Side-chain replacements in a minibinder against an anti-sigma factor antagonist

The starting design was a helical minibinder of 76 residues, modelled with its second and fourth helices lying against an anti-sigma factor antagonist from Acidobacteriota. All structures and changes in binding described here were predicted by computation, and none was observed experimentally.

Target sequence: MKITKRDHEGITILYPEGKITLGDGDQELGEAVRTVLEAGSRRIILNLSKVSYLDSSGVGELVGCYTSIKNKGGELRICGMNSRIFNLITMTSLHSVFDVKETEEESLAGF

Starting binder sequence: DDEEDEEEFSEEDYEVLEQEFEELREFFRRMLRLFLLGRLRSARRIRRIIRRNAPHLSRAARRFTRRVFRGALRAQ

A model of the two together, with the target as the first chain:
């Protein structure tokens, strides 16, 4: 799994690309999040527009990232979910926990 | 146990999850609360809690939940 990063006016945006599944990319996002937290970032956007597939292990990775960010006093917003991913997030009630937006622009607004 | 958890979810598995939507959502929210409180600290504990508290959920739903919280431990 490939993850690119941008900084926008104190906001860190992460762009994972590919699949987030058990044994394939299921730890790389968490490591990237820990890295930006250690560097002092506290406003983090995960843009999932290039993530094609997320299984149950990938959902867990998002929960872990959320927990790590909140434990350091940070804030997480997520955008760019395709319909299959959004359905998984809704099925698990995580849509009420994650600040989910449709677009990156919406995630940036008021952040 | 590990082999079962590593198996890919089929279309039939996802259909079962959709049929159990309300029960899965309610139990998952309870598991999430335990995780956020720091009470789910190992894969063994996650399996035990699911076995004791959600035996009525399908095999697919229990497996899904186990994989989610094991992944959360690794990512934390």

The binder's second helix ran across the target's Met91, Thr92 and Leu94 and on to Val63 and Thr67. Its fourth helix followed the target helix running from Ser56 to Ser68. Each variant was built from, and compared with, the best design so far, called the parent sequence.

The first variant changed Arg25 to Gln in the second helix, and Phe64 to Ser and Arg67 to Leu in the fourth. Arg25 had touched target Ser93, and Phe64 target Ser56, Leu88 and Thr92. Arg67 had met target Leu22, Asp55 and Ser56. Predicted binding was weaker, and the variant could not be placed reliably. Losing an aromatic ring and a salt bridge together may have been responsible.

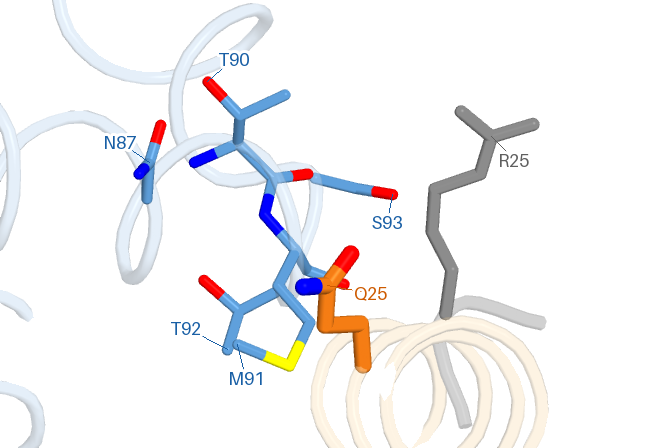
Arg25 to Gln, overlaid on the parent's pose near target Thr90 to Ser93, with the old side chain gray, the new one orange and target residues blue. Each close-up shows one of several predicted models, with close polar atoms joined by dashes; the discussion ignores those that don't recur across predictions.

The next changed Glu11 to Asp and Phe21 to Trp, both in the second helix, and Phe64 to Leu. Glu11 had formed a salt bridge with target Arg84, Phe21 had rested on target Thr90 and Met91, and Phe64 lay against target Leu88 and Thr92. The combination underperformed in silico. Its binding position was uncertain, so the contacts offered no explanation.

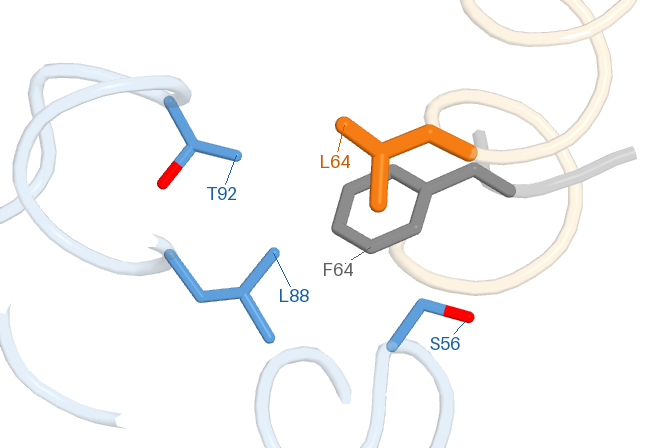
Phe64 to Leu beside target Ser56, Leu88 and Thr92.

Leu24 to Phe, in the second helix, was paired with Gly71 to Arg, in the fourth. Leu24 had contacted target Met91, while Gly71 only grazed target Ser57, Gly60 and Glu61. Predicted binding was much stronger, and this became the parent sequence. Phe24 covered target Thr92 as well as Met91. Arg71 lay along the three residues the glycine had grazed and formed salt bridges with target Asp26 and Glu61, while binder Arg74 lost its bridge to Asp26. Both larger side chains probably filled vacant space, though their shares could not be separated.

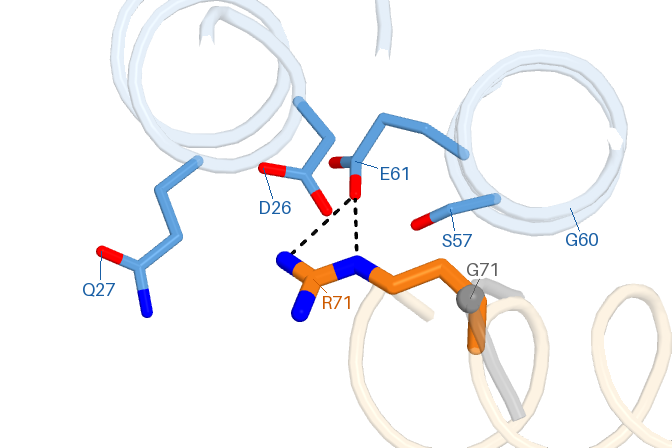
Gly71 to Arg among target Asp26, Ser57, Gly60 and Glu61.

Another variant combined Phe35 to Trp, Phe64 to Ile and Val68 to Ser. Phe35, in the second helix, had covered target Val63 and Thr67. In the fourth, Phe64 had reached target Leu88 and Thr92, and Val68 target Ser56, Val59 and Gly60. These replacements were expected to hurt. Trp35 hydrogen-bonded to target Thr67 and Ser68 of the binder to the target's Ser56 backbone, but Ile64 only skimmed Ser56. The new bonds apparently did not repay the lost packing.

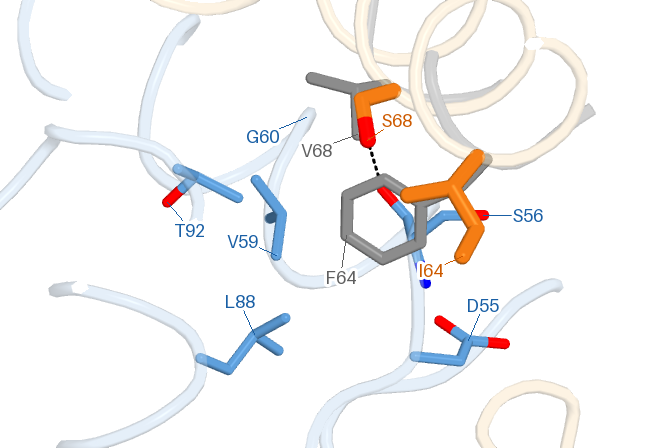
Val68 to Ser and Phe64 to Ile near target Ser56, Val59, Leu88 and Thr92.

Along the second helix, Glu18 to Ser was tried with Phe28 to Ile and Leu36 to Gln. Glu18 had scarcely reached target Met91, whereas Phe28 lay on target Thr92 and Leu94, and Leu36 on target Tyr66 and Val97. The variant underperformed badly in silico. Ile28 kept only Leu94 and Gln36 made just glancing contact, suggesting that the hydrophobic face had been thinned.

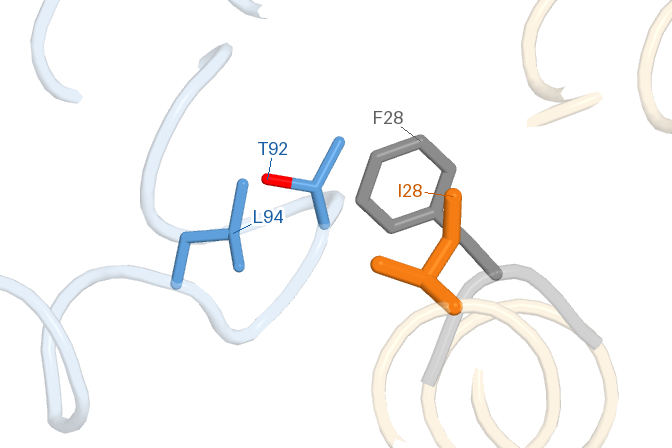
Phe28 to Ile beside target Thr92 and Leu94.

Leu36 to Val was then tested alone, at the site facing target Tyr66 and Val97. Predicted binding weakened. Valine lost both partners and merely brushed target Thr67. Being one carbon shorter, it probably lacked the necessary reach despite its hydrophobicity.

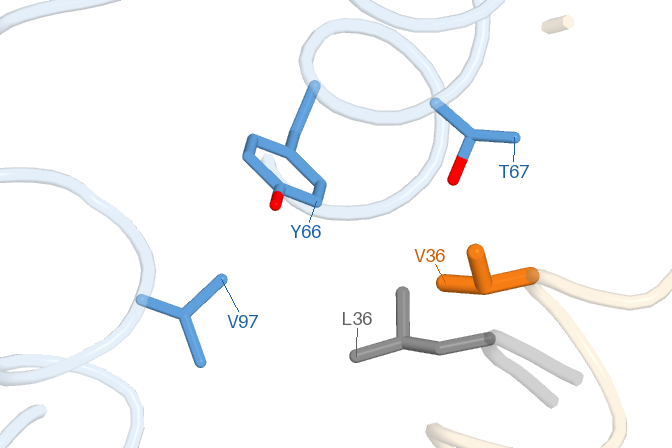
Leu36 to Val near target Tyr66, Thr67 and Val97.

Hydroxyl groups were introduced by Phe21 to Tyr, Phe35 to Tyr and Val68 to Thr. The old residues had touched target Met91, target Val63 and Thr67, and target Ser56, Val59 and Gly60, respectively. This variant outperformed the parent sequence in silico and replaced it. Tyr21 stayed on Met91, Tyr35 added a hydrogen bond to Thr67, and Thr68 bonded to the Ser56 backbone while still touching Val59. The set probably worked by adding polar bonds while preserving side-chain shape.

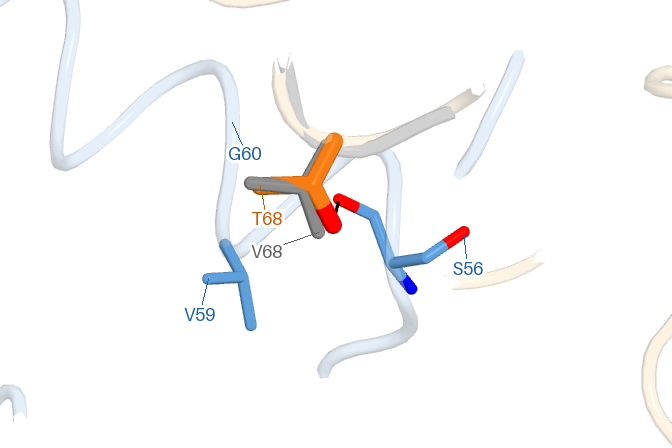
Val68 to Thr beside target Ser56, Val59 and Gly60.

Arg25 to Gln was next made by itself, with the arginine now resting on target Met91. The replacement was expected to help and was carried forward. Gln25 kept that contact, and its amide hydrogen-bonded to the backbone of target Thr90, a likely source of the gain. In hindsight, the first variant's loss more plausibly came from binder positions 64 and 67.

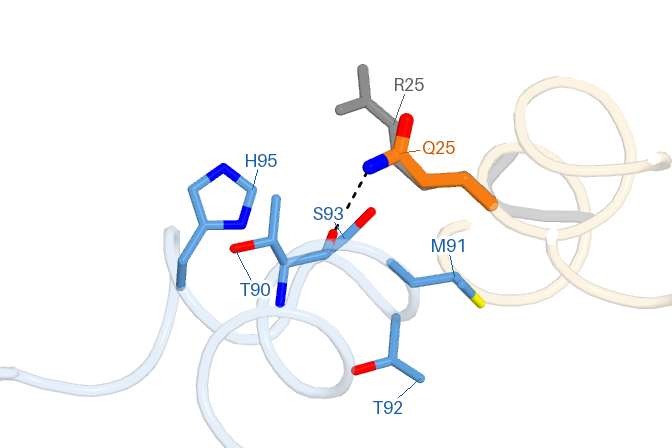
Arg25 to Gln near target Thr90, Met91 and Ser93.

Arg29 to Asn accompanied Arg71 to Ile. Arg29, in the second helix, had hydrogen-bonded to target Ser93, and Arg71 had bridged target Asp26 and Glu61. Predicted binding was essentially unchanged, so the parent sequence was kept. Asn29 still touched Ser93, and Ile71 still covered target Ser57, Gly60 and Glu61. Bulk at position 71 therefore seemed to matter more than charge, perhaps because exposed salt bridges compete with water.

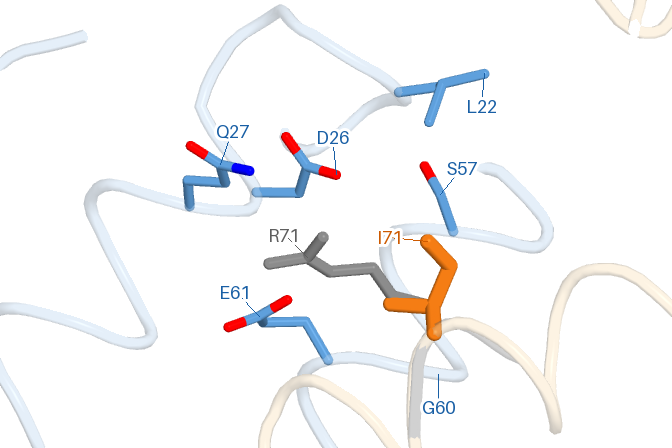
Arg71 to Ile among target Asp26, Ser57, Gly60 and Glu61.

Tyr35 to Gln was combined with Gln76 to His, at the binder's C-terminus. Tyr35 had covered target Val63 and bonded to target Thr67, while Gln76 met target Thr67 and Ser68. The pair was expected to hurt considerably. His76 hydrogen-bonded to target Gly64 and Ser68, but Gln35 retained only Val63. Bonds at a chain end were probably a poor exchange for the ring against Thr67.

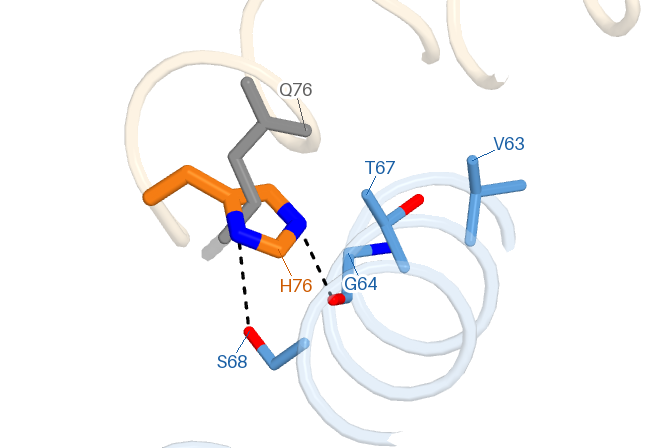
Gln76 to His near target Gly64, Thr67 and Ser68.

Glu18 to Tyr and Tyr21 to Ser moved an aromatic ring by one helical turn. Glu18 had been at the fringe of target Met91, with Tyr21 set against it. Much weaker binding was predicted. Tyr18 reached Met91, but Ser21 made no lasting contact, binder Phe24 lost target Thr92, and binder Gln25 lost its backbone bond. The ring at position 21 may have supported its neighbours in a way that one at 18 could not.

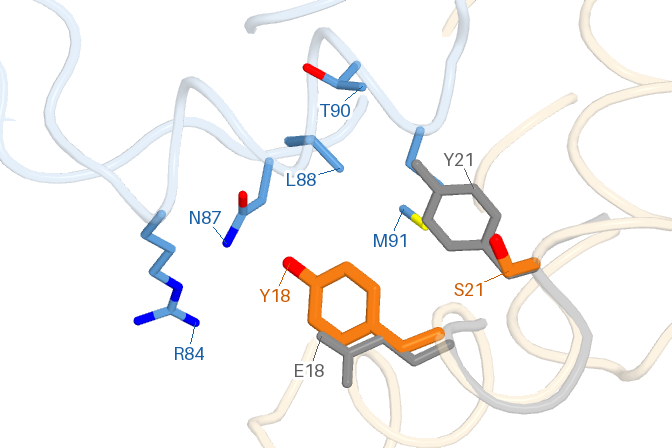
Glu18 to Tyr and Tyr21 to Ser near target Leu88, Thr90 and Met91.

Also in the second helix, Leu17 to Ile was paired with Arg29 to Lys. Leu17 had contacted target Met91, and Arg29 had bonded to target Ser93. The variant performed about as well as the parent sequence in silico and was not adopted. Both new residues touched the same partners, although the hydrogen bond was lost, which again suggested that it contributed little.

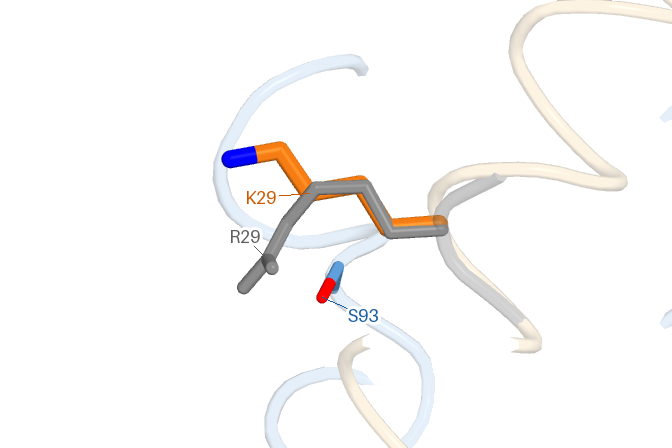
Arg29 to Lys beside target Ser93.

Glu6 to Ala altered a first-helix residue that by now hardly met target Leu22. Predicted binding stayed about level, and Glu6 was retained. Alanine was equally marginal, as would suit a position at the interface's edge.

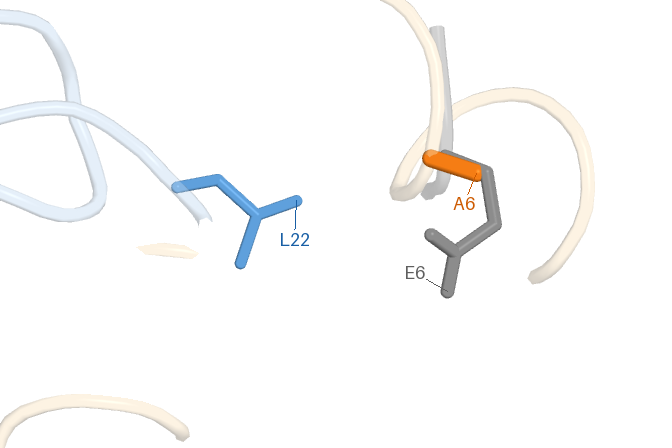
Glu6 to Ala near target Leu22.

A further variant carried Phe24 to Lys, Tyr35 to Ile and Ala72 to Leu. Phe24 had covered target Met91 and Thr92, and Tyr35 target Val63 and Thr67. Ala72, in the fourth helix, sat against target Gly60 and Val63. It fell far short of the parent sequence in silico, and no dependable arrangement emerged. A charge on a hydrophobic patch, lost rings or crowding at Gly60 could each have contributed.

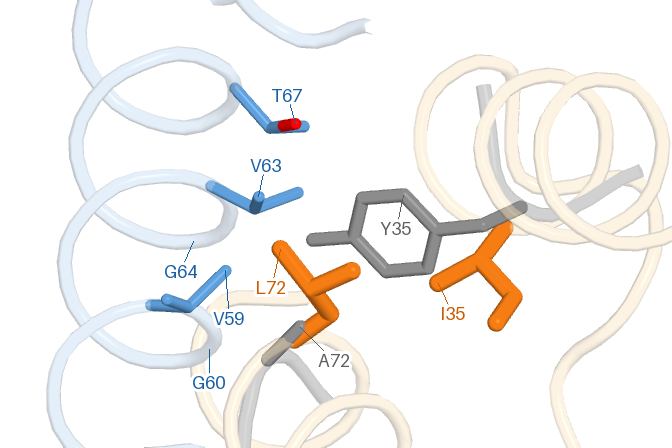
Ala72 to Leu and Tyr35 to Ile, overlaid on the parent's pose near target Gly60, Val63 and Thr67.

Phe64 to Leu was then joined with Arg71 to Ala. Phe64 had spanned target Asp55, Ser56, Leu88 and Thr92, and Arg71 had lain along target Ser57, Gly60 and Glu61 while bridging to Asp26. Predicted binding dropped sharply. Leu64 kept only Ser56 and Leu88, and Ala71 only Ser57 and Gly60. Binder Glu8 also came close to the like-charged target Asp55. Shrinking both side chains probably left the fourth helix poorly seated.

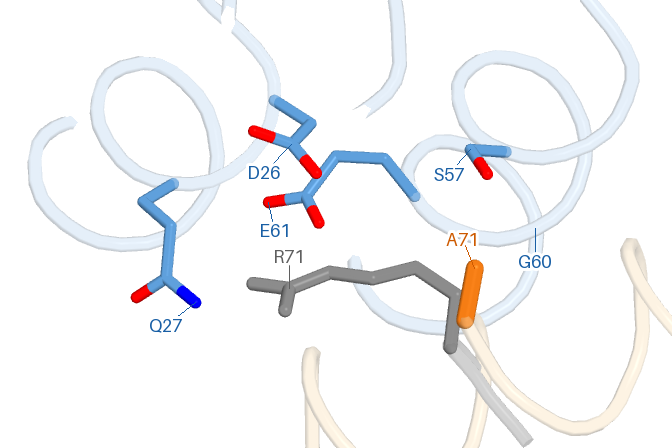
Arg71 to Ala among target Asp26, Ser57, Gly60 and Glu61.

The same two sites, with the same starting contacts, received Phe64 to Ala and Arg71 to Met. A large loss of binding was predicted. Met71 kept the packing without the salt bridges, as isoleucine had, whereas Ala64 hardly reached target Ser56. Since Ile71 had been tolerated, the missing ring was the likelier cause.

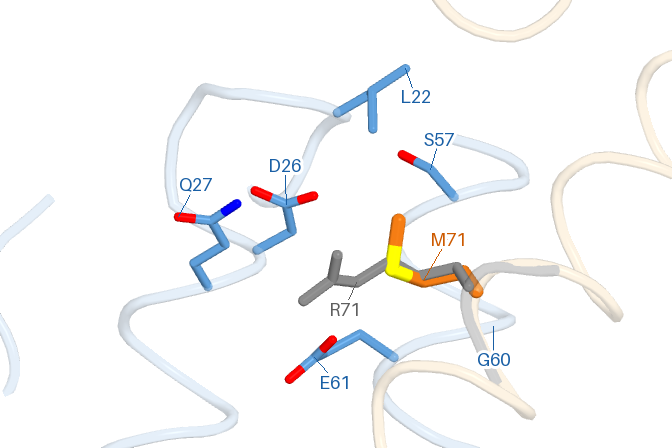
Arg71 to Met among target Asp26, Ser57, Gly60 and Glu61.

Phe24 to Glu was tested with Leu32 to Phe and Ala72 to Asn. Phe24 had lain on target Met91 and Thr92, Leu32 of the second helix on target Leu94, and Ala72 on target Gly60 and Val63. The set was expected to hurt greatly, and the model could not settle its placement. As in the Lys24 variant, a charge at 24 came with a larger residue at 72, so neither could be singled out, and Phe32 may have added crowding.

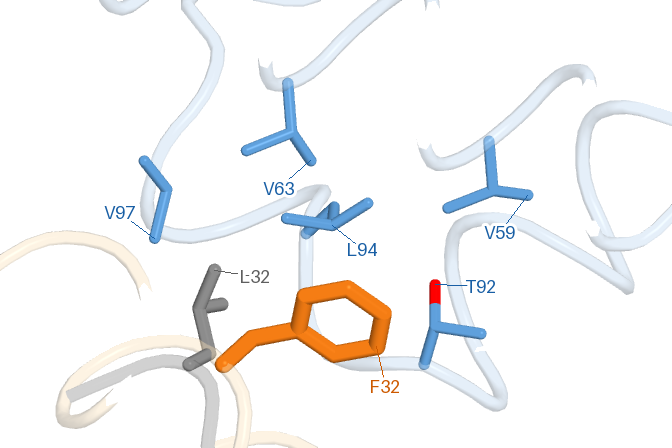
Leu32 to Phe near target Val63, Leu94 and Val97.

Glu11 to Ala, Tyr21 to Leu and Arg67 to Lys were made together. Glu11 had paired with target Arg84, and Tyr21 had rested on target Met91. Arg67 had touched target Leu22, bridged to Asp55 and hydrogen-bonded to Ser56. Predicted binding was weaker. Leu21 stayed on Met91, but Ala11 lost steady contact and Lys67 only brushed Asp55 and Ser56. Lysine kept the charge but apparently could not reproduce arginine's several contacts, though the other replacements may have shared in the loss.

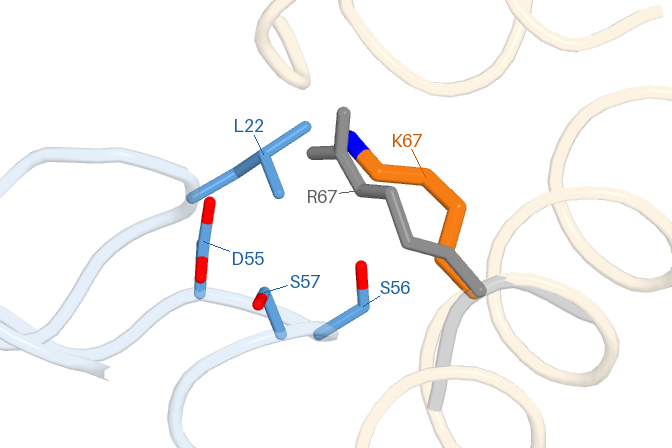
Arg67 to Lys near target Leu22, Asp55 and Ser56.

The best design overall was the parent sequence established by Arg25 to Gln, which also carried Tyr21, Phe24, Tyr35, Thr68 and Arg71. Its interface was modelled with confidence, and its predicted binding was much stronger than that of the starting design.

Final binder sequence: DDEEDEEEFSEEDYEVLEQEYEEFQEFFRRMLRLYLLGRLRSARRIRRIIRRNAPHLSRAARRFTRRTFRRALRAQ

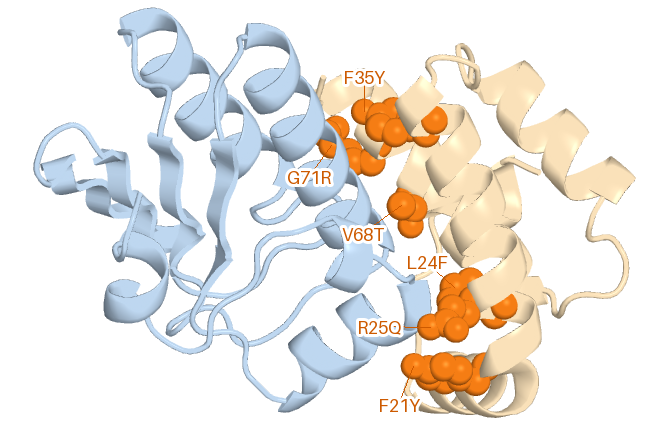
The final complex, with the target pale blue, the binder pale orange and the side chains that differ from the start as orange spheres.

The predictions favored aromatic residues at binder positions 21, 24, 28 and 64, covering target Leu88, Met91 and Thr92, and a leucine at 36 to reach target Tyr66. Every variant lacking Phe64 underperformed, although each also carried other replacements. Polar groups were favored where they added a bond and kept packing: Gln25 to the target's Thr90 backbone and, as a set with Tyr21, Tyr35 to target Thr67 and Thr68 to the target's Ser56 backbone. Position 71 appeared to need a substantial side chain over target Ser57 to Glu61, not necessarily a charged one, while arginine was preferred at 67, facing target Asp55. Positions 6, 17 and 29 tolerated the changes tried. The predictions argued against shortening the main hydrophobic contacts and, less certainly, against placing a charge at 24 or enlarging Ala72 opposite target Gly60.